The target is acyl carrier protein from Roseateles sp. DAIF2.

Target sequence: MPMVDSFFSQRLCAFIAEAFLGDGSRVQRDTRLLELNILDSAALFDVVDFVRQEFGVQIPIGDIHPQHFASVAQLEALVMRLNPLEKIA

Starting binder: PSALEREYRFMRETVEFLDLLLDEFRLYAYNPERAAERRARGLAAFAAAQGIPLPPLPPPTAADVRKLRYLRRQFKELKAEFRRLEREYRAA

This is the structural model for those sequences.
Amino acid sequence: MPMVDSFFSQRLCAFIAEAFLGDGSRVQRDTRLLELNILDSAALFDVVDFVRQEFGVQIPIGDIHPQHFASVAQLEALVMRLNPLEKIA
Amino acid sequence: PSALEREYRFMRETVEFLDLLLDEFRLYAYNPERAAERRARGLAAFAAAQGIPLPPLPPPTAADVRKLRYLRRQFKELKAEFRRLEREYRAA
Repeated sequence: MPMVDSFFSQRLCAFIAEAFLGDGSRVQRDTRLLELNILDSAALFDVVDFVRQEFGVQIPIGDIHPQHFASVAQLEALVMRLNPLEKIA
Repeated sequence: PSALEREYRFMRETVEFLDLLLDEFRLYAYNPERAAERRARGLAAFAAAQGIPLPPLPPPTAADVRKLRYLRRQFKELKAEFRRLEREYRAA
């Protein structure tokens, strides 16, 4: 597995836990972010900003769909698809 | 389902999701006490199960208002795109 995938998940899980939950909470790649109401609208758009700032990927508004935000794993899959490196090939 | 039907369903669901998200974000930006009450109800069970206190909802800033304005403009463009796709789908 590429180090980028592991790094992305680690950074995003840590961000969500630190920004929206309490100290000591743990977010896993499969944590149900929408079902548990961890991502409300403000939190979701903060995550969009975090991805842009930390990974240089701007998520288009047309990709802000529940299937992409239901978990870190699903958001990772979207971001990998949008990654500029995929466009080099 | 056809590729066109899948595209239509995805965009419709995206438009519906954004409509709800932006209504909620507007509530946060203009009525933060009510937004905080809603957040506390929605997240309280998760926080309690973890044994971790729910952090306070930060107050909205001028940046949040600018973000809402930007997102509403982007959403308007997406809805126009959706209406074009909907016409194409109905014509098929």

All structures and effects on binding described here are computed predictions, not laboratory measurements.

## Trial 1

The starting binder is the first parent. Its Leu22 and Leu71 touch target Phe45, Glu24 hydrogen-bonds to target Ser41, and Leu78 meets target Gly62. What follows from mutating leucine 22 to glutamate, glutamate 24 to isoleucine, leucine 71 to threonine and leucine 78 to valine?

Prediction: Computed binding falls sharply, leaving no reliable complex. Polar side chains probably suit the greasy target Phe45 poorly.

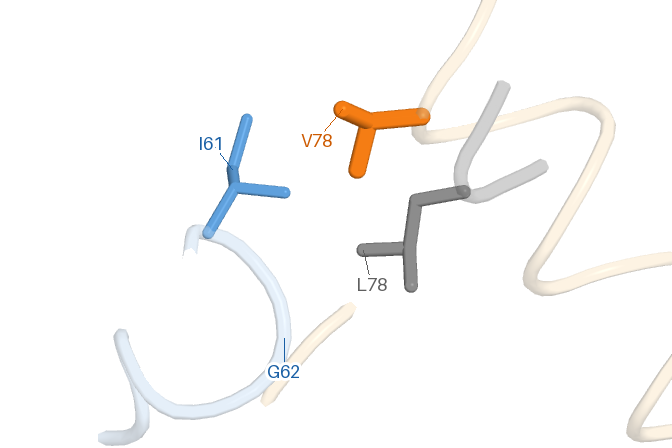
Leucine 78 (gray) to valine (orange), overlaid on the parent's pose beside target Ile61 and Gly62 (blue). Each close-up shows one of several predicted models, with close polar atoms joined by dashes; a bond that most other predictions lack is treated as absent in the text.

## Trial 2

In binder helix 3, Lys67 forms salt bridges with target Asp46 and Asp49, while Phe75 grazes target Ile61. How do lysine 67 to valine and phenylalanine 75 to tyrosine fare?

Prediction: The pair is predicted to be very damaging. Tyr75 still grazes the target, but Val67 makes no lasting contact, suggesting that the charge pairing matters.

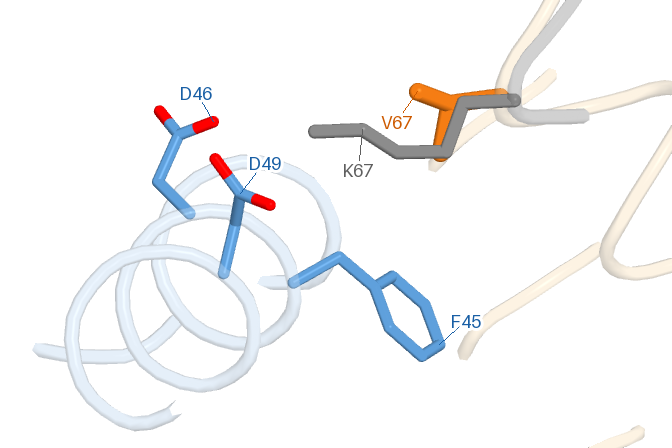
Lysine 67 to valine, near target Asp46 and Asp49.

## Trial 3

Binder Leu21 and Leu71 contact target Phe45; Phe46 touches target Leu21, Leu36 and Ile38; Ile52 meets target Gly22 and Gly24. What about leucine 21 to lysine, phenylalanine 46 to lysine, isoleucine 52 to threonine and leucine 71 to aspartate?

Prediction: Computed binding plummets, and the binder's placement becomes uncertain. Burying charges against hydrophobic surfaces is likely costly.

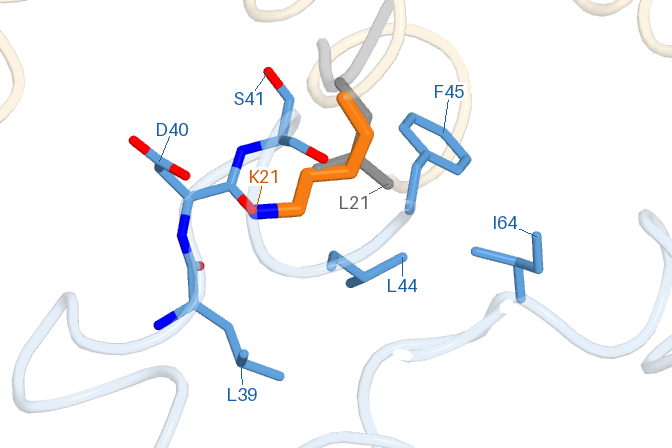
Leucine 21 to lysine, overlaid near target Leu44 and Phe45.

## Trial 4

In binder helix 1, Phe17 nestles among target Leu34, Leu44, Ile64, His65 and Pro66. Binder Glu13 hydrogen-bonds to target His65, while Glu24 and Arg39 lie near target Asp40. What comes of glutamate 13 to aspartate, phenylalanine 17 to asparagine, glutamate 24 to lysine and arginine 39 to leucine?

Prediction: These mutations are predicted to be severely damaging, with no credible complex. Small, polar Asn17 may leave the largely hydrophobic pocket unfilled.

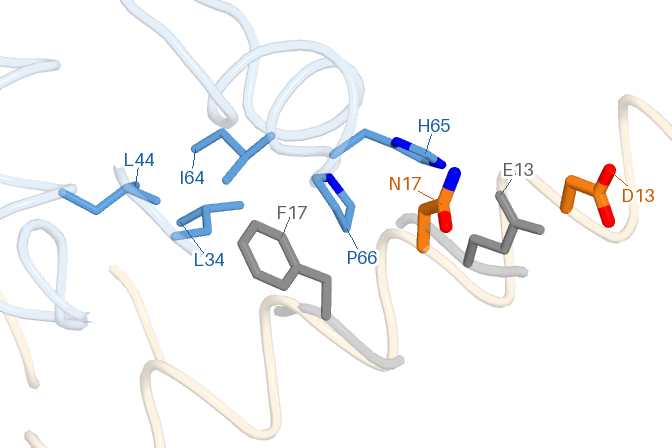
Phenylalanine 17 to asparagine and glutamate 13 to aspartate, overlaid near target Ile64 and His65.

## Trial 5

Binder Thr14 touches target Gly62, Phe46 covers the target's Leu21 patch, and Ile52 meets target Gly22; binder Gly51 lacks contacts. How do threonine 14 to serine, phenylalanine 46 to leucine, glycine 51 to proline and isoleucine 52 to proline perform?

Prediction: Computed binding goes down. Ser14 hydrogen-bonds to the target backbone, but Leu46 shifts to target Asn37, Pro51 only brushes the target and Pro52 disengages. Lost hydrophobic packing may outweigh the new bond.

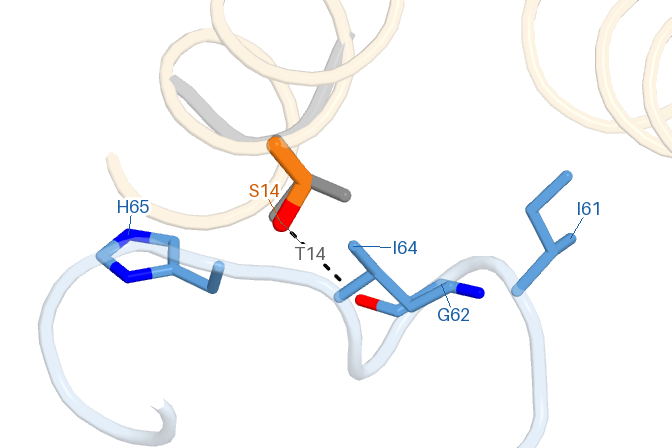
Threonine 14 to serine, beside target Gly62.

## Trial 6

Binder Phe17 and Leu18 contact target Ile64; Phe25 and Leu71 contact target Phe45. What happens with phenylalanine 17, leucine 18 and phenylalanine 25 each to tyrosine, plus leucine 71 to arginine?

Prediction: Computed binding drops steeply, and no dependable arrangement emerges. Added bulk and polarity may disrupt the hydrophobic center.

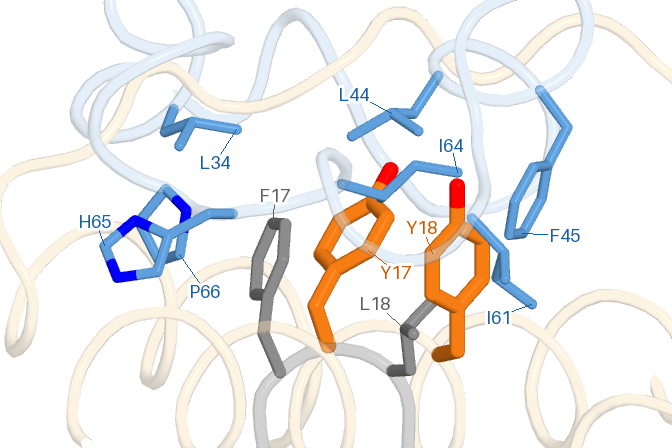
Phenylalanine 17 and leucine 18 to tyrosine, overlaid near target Leu44, Ile61 and Ile64.

## Trial 7

Binder Phe10 rests on target His65 and Gln67, Thr14 on target Gly62, Leu21 on target Ser41, Leu44 and Phe45, and Ile52 on target Gly22. What about phenylalanine 10 to arginine, threonine 14 to serine, leucine 21 to isoleucine and isoleucine 52 to alanine?

Prediction: The set is predicted to be damaging. Ile21 keeps its partners and Ser14 adds a hydrogen bond, but Arg10 and Ala52 merely skim the target, and binder Glu24 releases target Ser41. Thinner packing is a plausible cause.

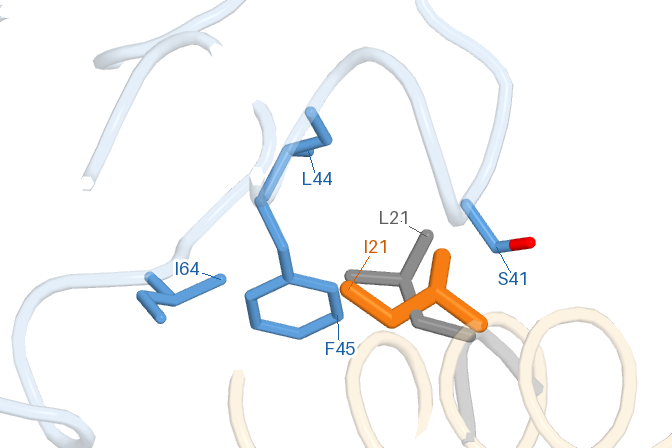
Leucine 21 to isoleucine, beside target Ser41, Leu44 and Phe45.

## Trial 8

With binder Phe10 against target His65 and Gln67, and binder Leu21 against target Leu44, what do phenylalanine 10 to serine and leucine 21 to tyrosine do?

Prediction: Computed binding declines. Tyr21 retains its packing and hydrogen-bonds to target Leu39's backbone, but Ser10 hardly reaches target His65. Either losing the ring at 10 or crowding at 21 could be responsible.

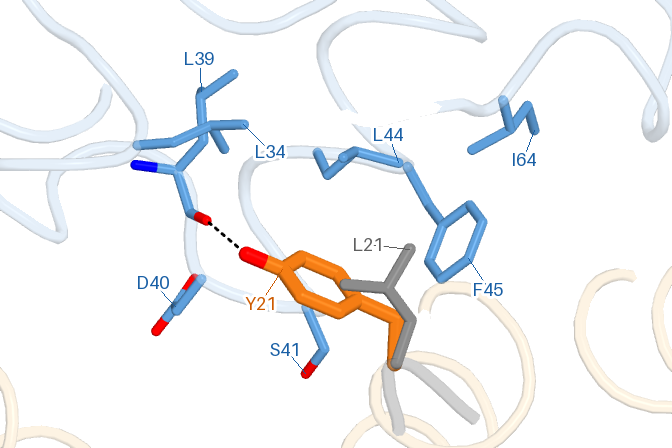
Leucine 21 to tyrosine, near target Leu39, Leu44 and Phe45.

## Trial 9

Binder Phe10 and Phe17 both touch target His65. What results from phenylalanine 10 to glutamine and phenylalanine 17 to arginine?

Prediction: This is predicted to be highly damaging, without a trustworthy complex. The hydrophobic pocket around binder position 17 probably accommodates a charge poorly.

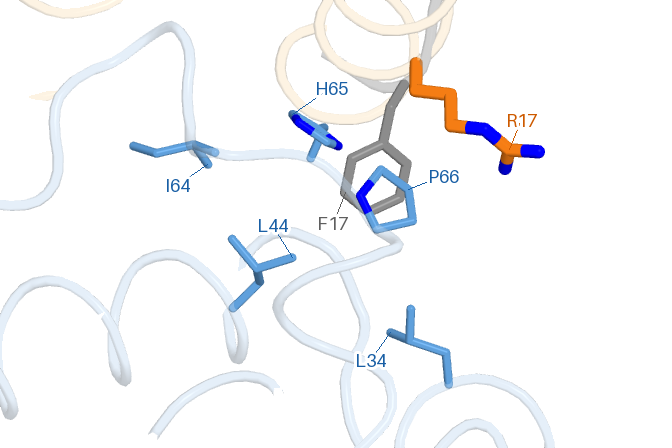
Phenylalanine 17 to arginine, with target Leu34, Leu44 and Ile64.

## Trial 10

Binder Phe10, Phe17, Glu24 and Phe46 touch target Gln67, Leu44, Ser41 and Leu36, respectively. How do phenylalanine 10 to leucine, phenylalanine 17 to serine, glutamate 24 to methionine and phenylalanine 46 to arginine fare?

Prediction: Computed binding goes far down, and the binder finds no convincing position. Removing three rings likely strips away too much packing.

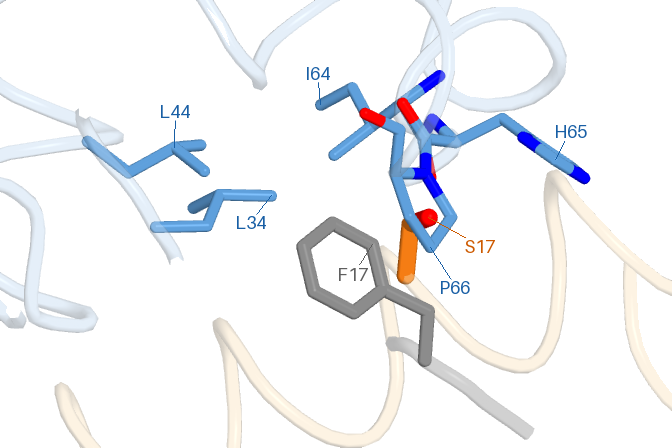
Phenylalanine 17 to serine, overlaid near target Leu34, Leu44 and Ile64.

## Trial 11

Binder Phe10 and Glu13 contact target His65, Arg39 grazes target Phe20 and Asp40, and Lys67 pairs with target Asp46 and Asp49. What about phenylalanine 10, glutamate 13 and lysine 67 each to asparagine, with arginine 39 to phenylalanine?

Prediction: The combination is predicted to be very damaging, leaving the complex uncertain. Asparagine presumably replaces neither the ring's packing nor the lysine's charge.

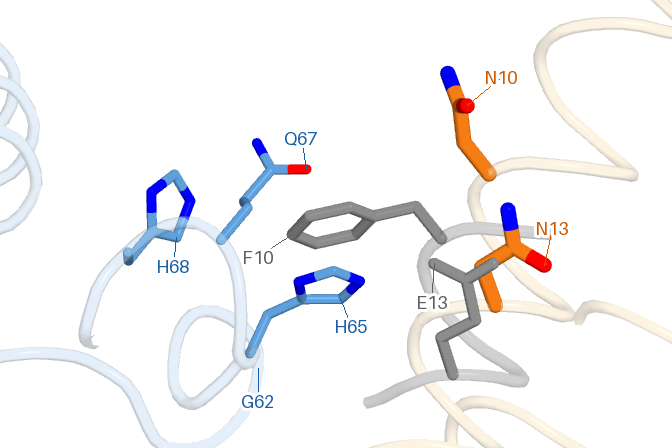
Phenylalanine 10 and glutamate 13 to asparagine, overlaid near target His65 and Gln67.

## Trial 12

Binder Phe25 touches target Ala42 and Phe45, Ile52 meets target Gly22 and Gly24, Lys67 bridges the target aspartates, and loop residue Leu54 lacks contacts. What follows from phenylalanine 25 to tyrosine, isoleucine 52 to arginine, leucine 54 to proline and lysine 67 to arginine?

Prediction: Computed binding goes up, and this becomes the parent. Tyr25 keeps its contacts, Arg52 hydrogen-bonds to target Asp23 and Ser25, and Arg67 adds target Phe45 to its partners. Binder Arg39 gains a salt bridge with target Asp40. These contacts may help, or Pro54 may stiffen the loop without touching the target.

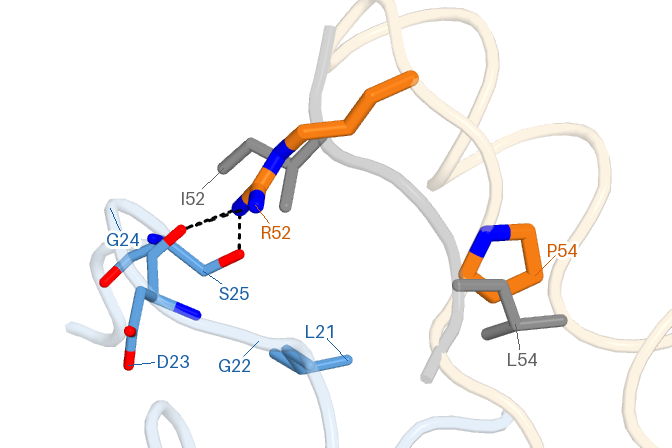
Isoleucine 52 to arginine and leucine 54 to proline, with target Asp23 and Ser25.

## Trial 13

Binder Thr14 touches target Gly62, Glu24 and Gly42 hydrogen-bond to target Ser41 and Asn37 respectively, and Arg67 bridges the target aspartates. What comes of threonine 14 to tyrosine, glutamate 24 to threonine, glycine 42 to glutamate and arginine 67 to aspartate?

Prediction: Computed binding falls heavily, with no reliable placement. Target Asp46 and Asp49 probably repel Asp67, and the larger residues at 14 and 42 may clash.

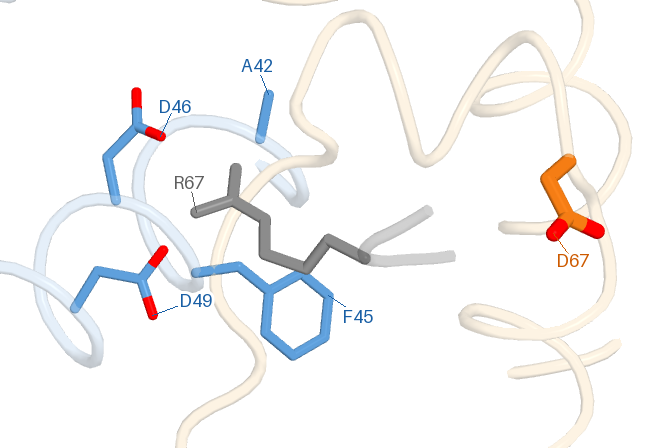
Arginine 67 to aspartate, overlaid near target Asp46 and Asp49.

## Trial 14

Binder Ala29 has no stable target contact, while Phe46, in helix 2, covers target Leu21, Leu36 and Ile38. How do alanine 29 to isoleucine and phenylalanine 46 to tyrosine perform?

Prediction: The pair is predicted to be advantageous, and both mutations join the parent. Tyr46 keeps target Leu21 and trades its other packing for a hydrogen bond to target Ser25. That may suit this partly polar site, though Ile29, still off the interface, could act indirectly.

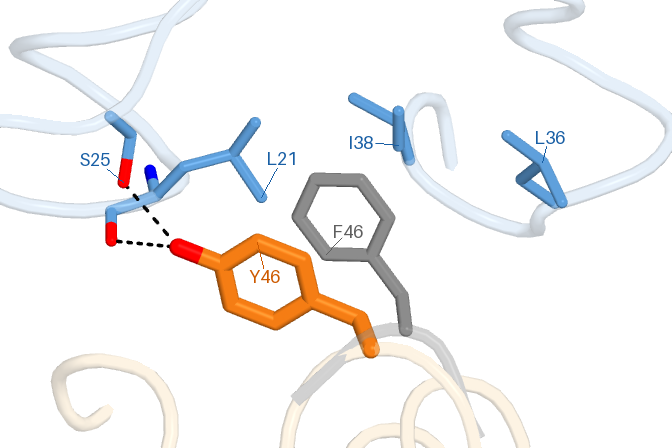
Phenylalanine 46 to tyrosine, beside target Leu21 and Ser25.

## Trial 15

Binder Tyr46 engages target Leu21 and Ser25, and Leu71 touches target Phe45. What about tyrosine 46 to glutamate and leucine 71 to tyrosine?

Prediction: Computed binding goes down. Tyr71 still lies against target Phe45, whereas Glu46 only brushes target Leu36, so the lost ring is the likelier cause.

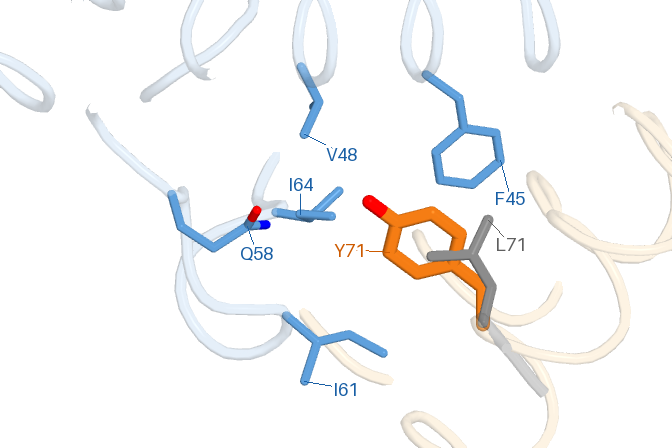
Leucine 71 to tyrosine, near target Phe45 and Ile61.

## Trial 16

Binder Phe17 reaches target Leu34, Leu44 and Ile64, and binder Leu21 also touches target Leu44. What do phenylalanine 17 to isoleucine and leucine 21 to isoleucine do?

Prediction: They are predicted to be strongly damaging. Ile17 retains only target His65 and Pro66, Ile21 loses target Leu44, and binder Glu13 releases target His65. Isoleucine branches near the backbone and may fit poorly despite being hydrophobic.

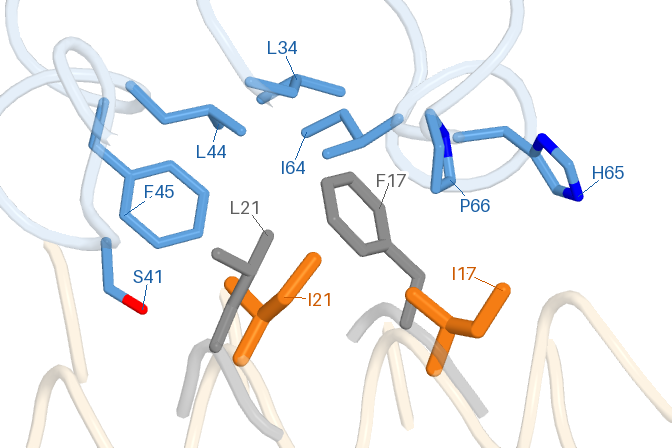
Phenylalanine 17 and leucine 21 to isoleucine, with target Leu44, Phe45 and His65.

## Trial 17

Binder Tyr25 and Arg67 touch target Phe45, while Tyr46 and Arg52 hydrogen-bond to target Ser25 and Asp23, respectively. What happens on reverting tyrosines 25 and 46 to phenylalanine, arginine 52 to isoleucine and arginine 67 to lysine?

Prediction: Computed binding is about unchanged, and the parent stays. The original contacts return, so the extra hydrogen bonds seem dispensable. Only Ile29 and Pro54 distinguish this variant from the start, hinting at a contribution that contacts do not explain.

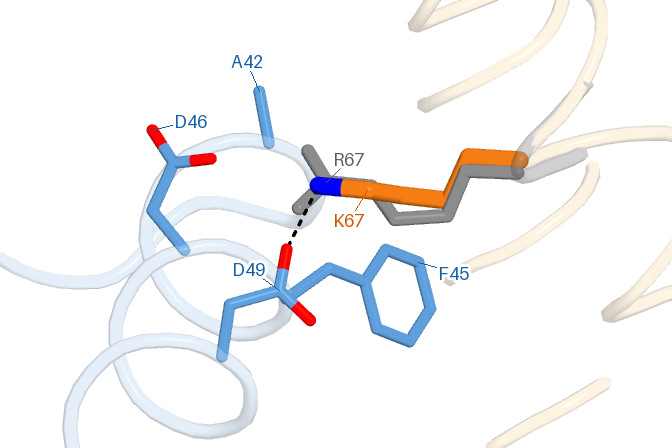
Arginine 67 to lysine, near target Asp46 and Asp49.

## Trial 18

Binder Phe17 fills its pocket, Glu24 lies near like-charged target Asp40, Leu71 touches target Phe45, and Gln74 meets target Ile61. How do phenylalanine 17 to leucine, glutamate 24 to arginine, leucine 71 to phenylalanine and glutamine 74 to valine fare?

Prediction: The set is predicted to be tolerated but is not carried forward. Leu17 keeps target Ile64, His65 and Pro66, and Phe71 and Val74 preserve their packing. Target Asp40 gains a backbone hydrogen bond with binder Arg24 and a salt bridge with binder Arg38, perhaps offsetting the emptier pocket.

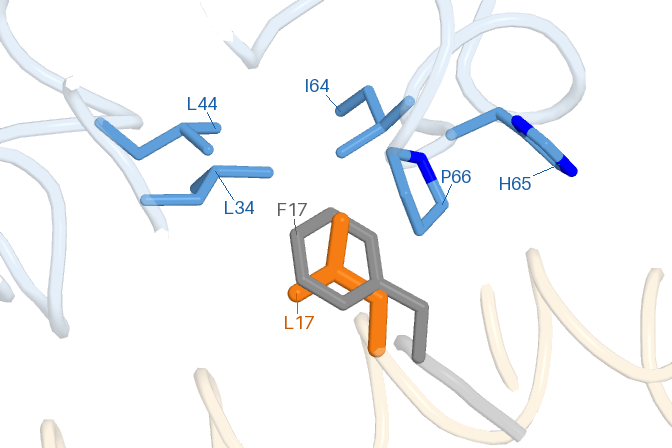
Phenylalanine 17 to leucine, beside target Ile64, His65 and Pro66.

## Trial 19

Binder Tyr25 and Arg67 contact target Phe45, Arg52 bonds to target Asp23, and Asp64 lacks contacts. What about tyrosine 25 to phenylalanine, arginine 52 to isoleucine, aspartate 64 to threonine and arginine 67 to lysine?

Prediction: Computed binding holds roughly level, and the parent remains. Phe25 keeps its packing, Lys67 keeps the salt bridges, Ile52 meets target Gly22 and Gly24, and Thr64 stays clear. The important interactions apparently survive.

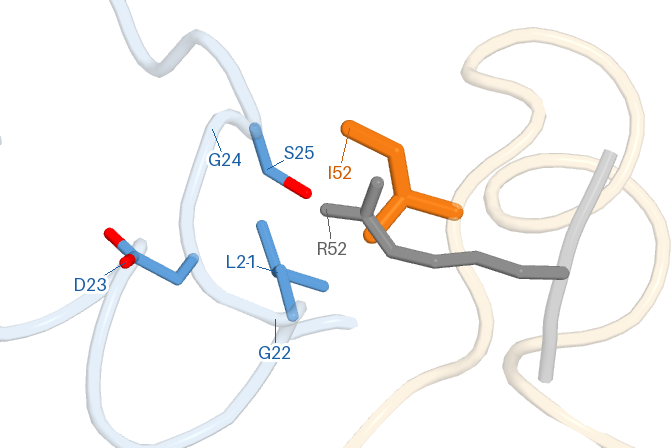
Arginine 52 to isoleucine, with the parent overlaid on the variant's pose, near target Gly22, Asp23 and Gly24.

## What this target wants

The best predicted design comes from trial 14 and carries Tyr25, Ile29, Tyr46, Arg52, Pro54 and Arg67.

Final binder: PSALEREYRFMRETVEFLDLLLDEYRLYIYNPERAAERRARGLAAYAAAQGRPPPPLPPPTAADVRRLRYLRRQFKELKAEFRRLEREYRAA

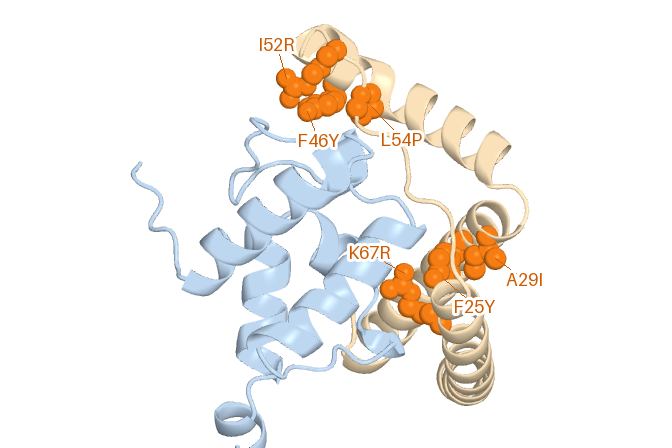
The final complex, with the target pale blue, the binder pale orange and mutated side chains as orange spheres.

Because mutations come in groups, individual preferences are inferences. The predictions favor a hydrophobic face on binder helix 1: Phe10 against target His65, Phe17 in the pocket by target Leu44 and Ile64, leucines at 18, 21 and 22, and a ring at 25 against target Phe45. Leucine at 17 is tolerated in one combination. Elsewhere on the binder, they favor phenylalanine or tyrosine at 46, a hydrophobic residue at 71, and lysine or arginine at 67 facing target Asp46 and Asp49. Binder position 52 accepts isoleucine or arginine, and Ile29 and Pro54 may help indirectly.

The predictions disfavor polar or charged residues at binder positions 17 and 21, isoleucine at both together, losing the rings at 10 or 46, and removing the positive charge at 67.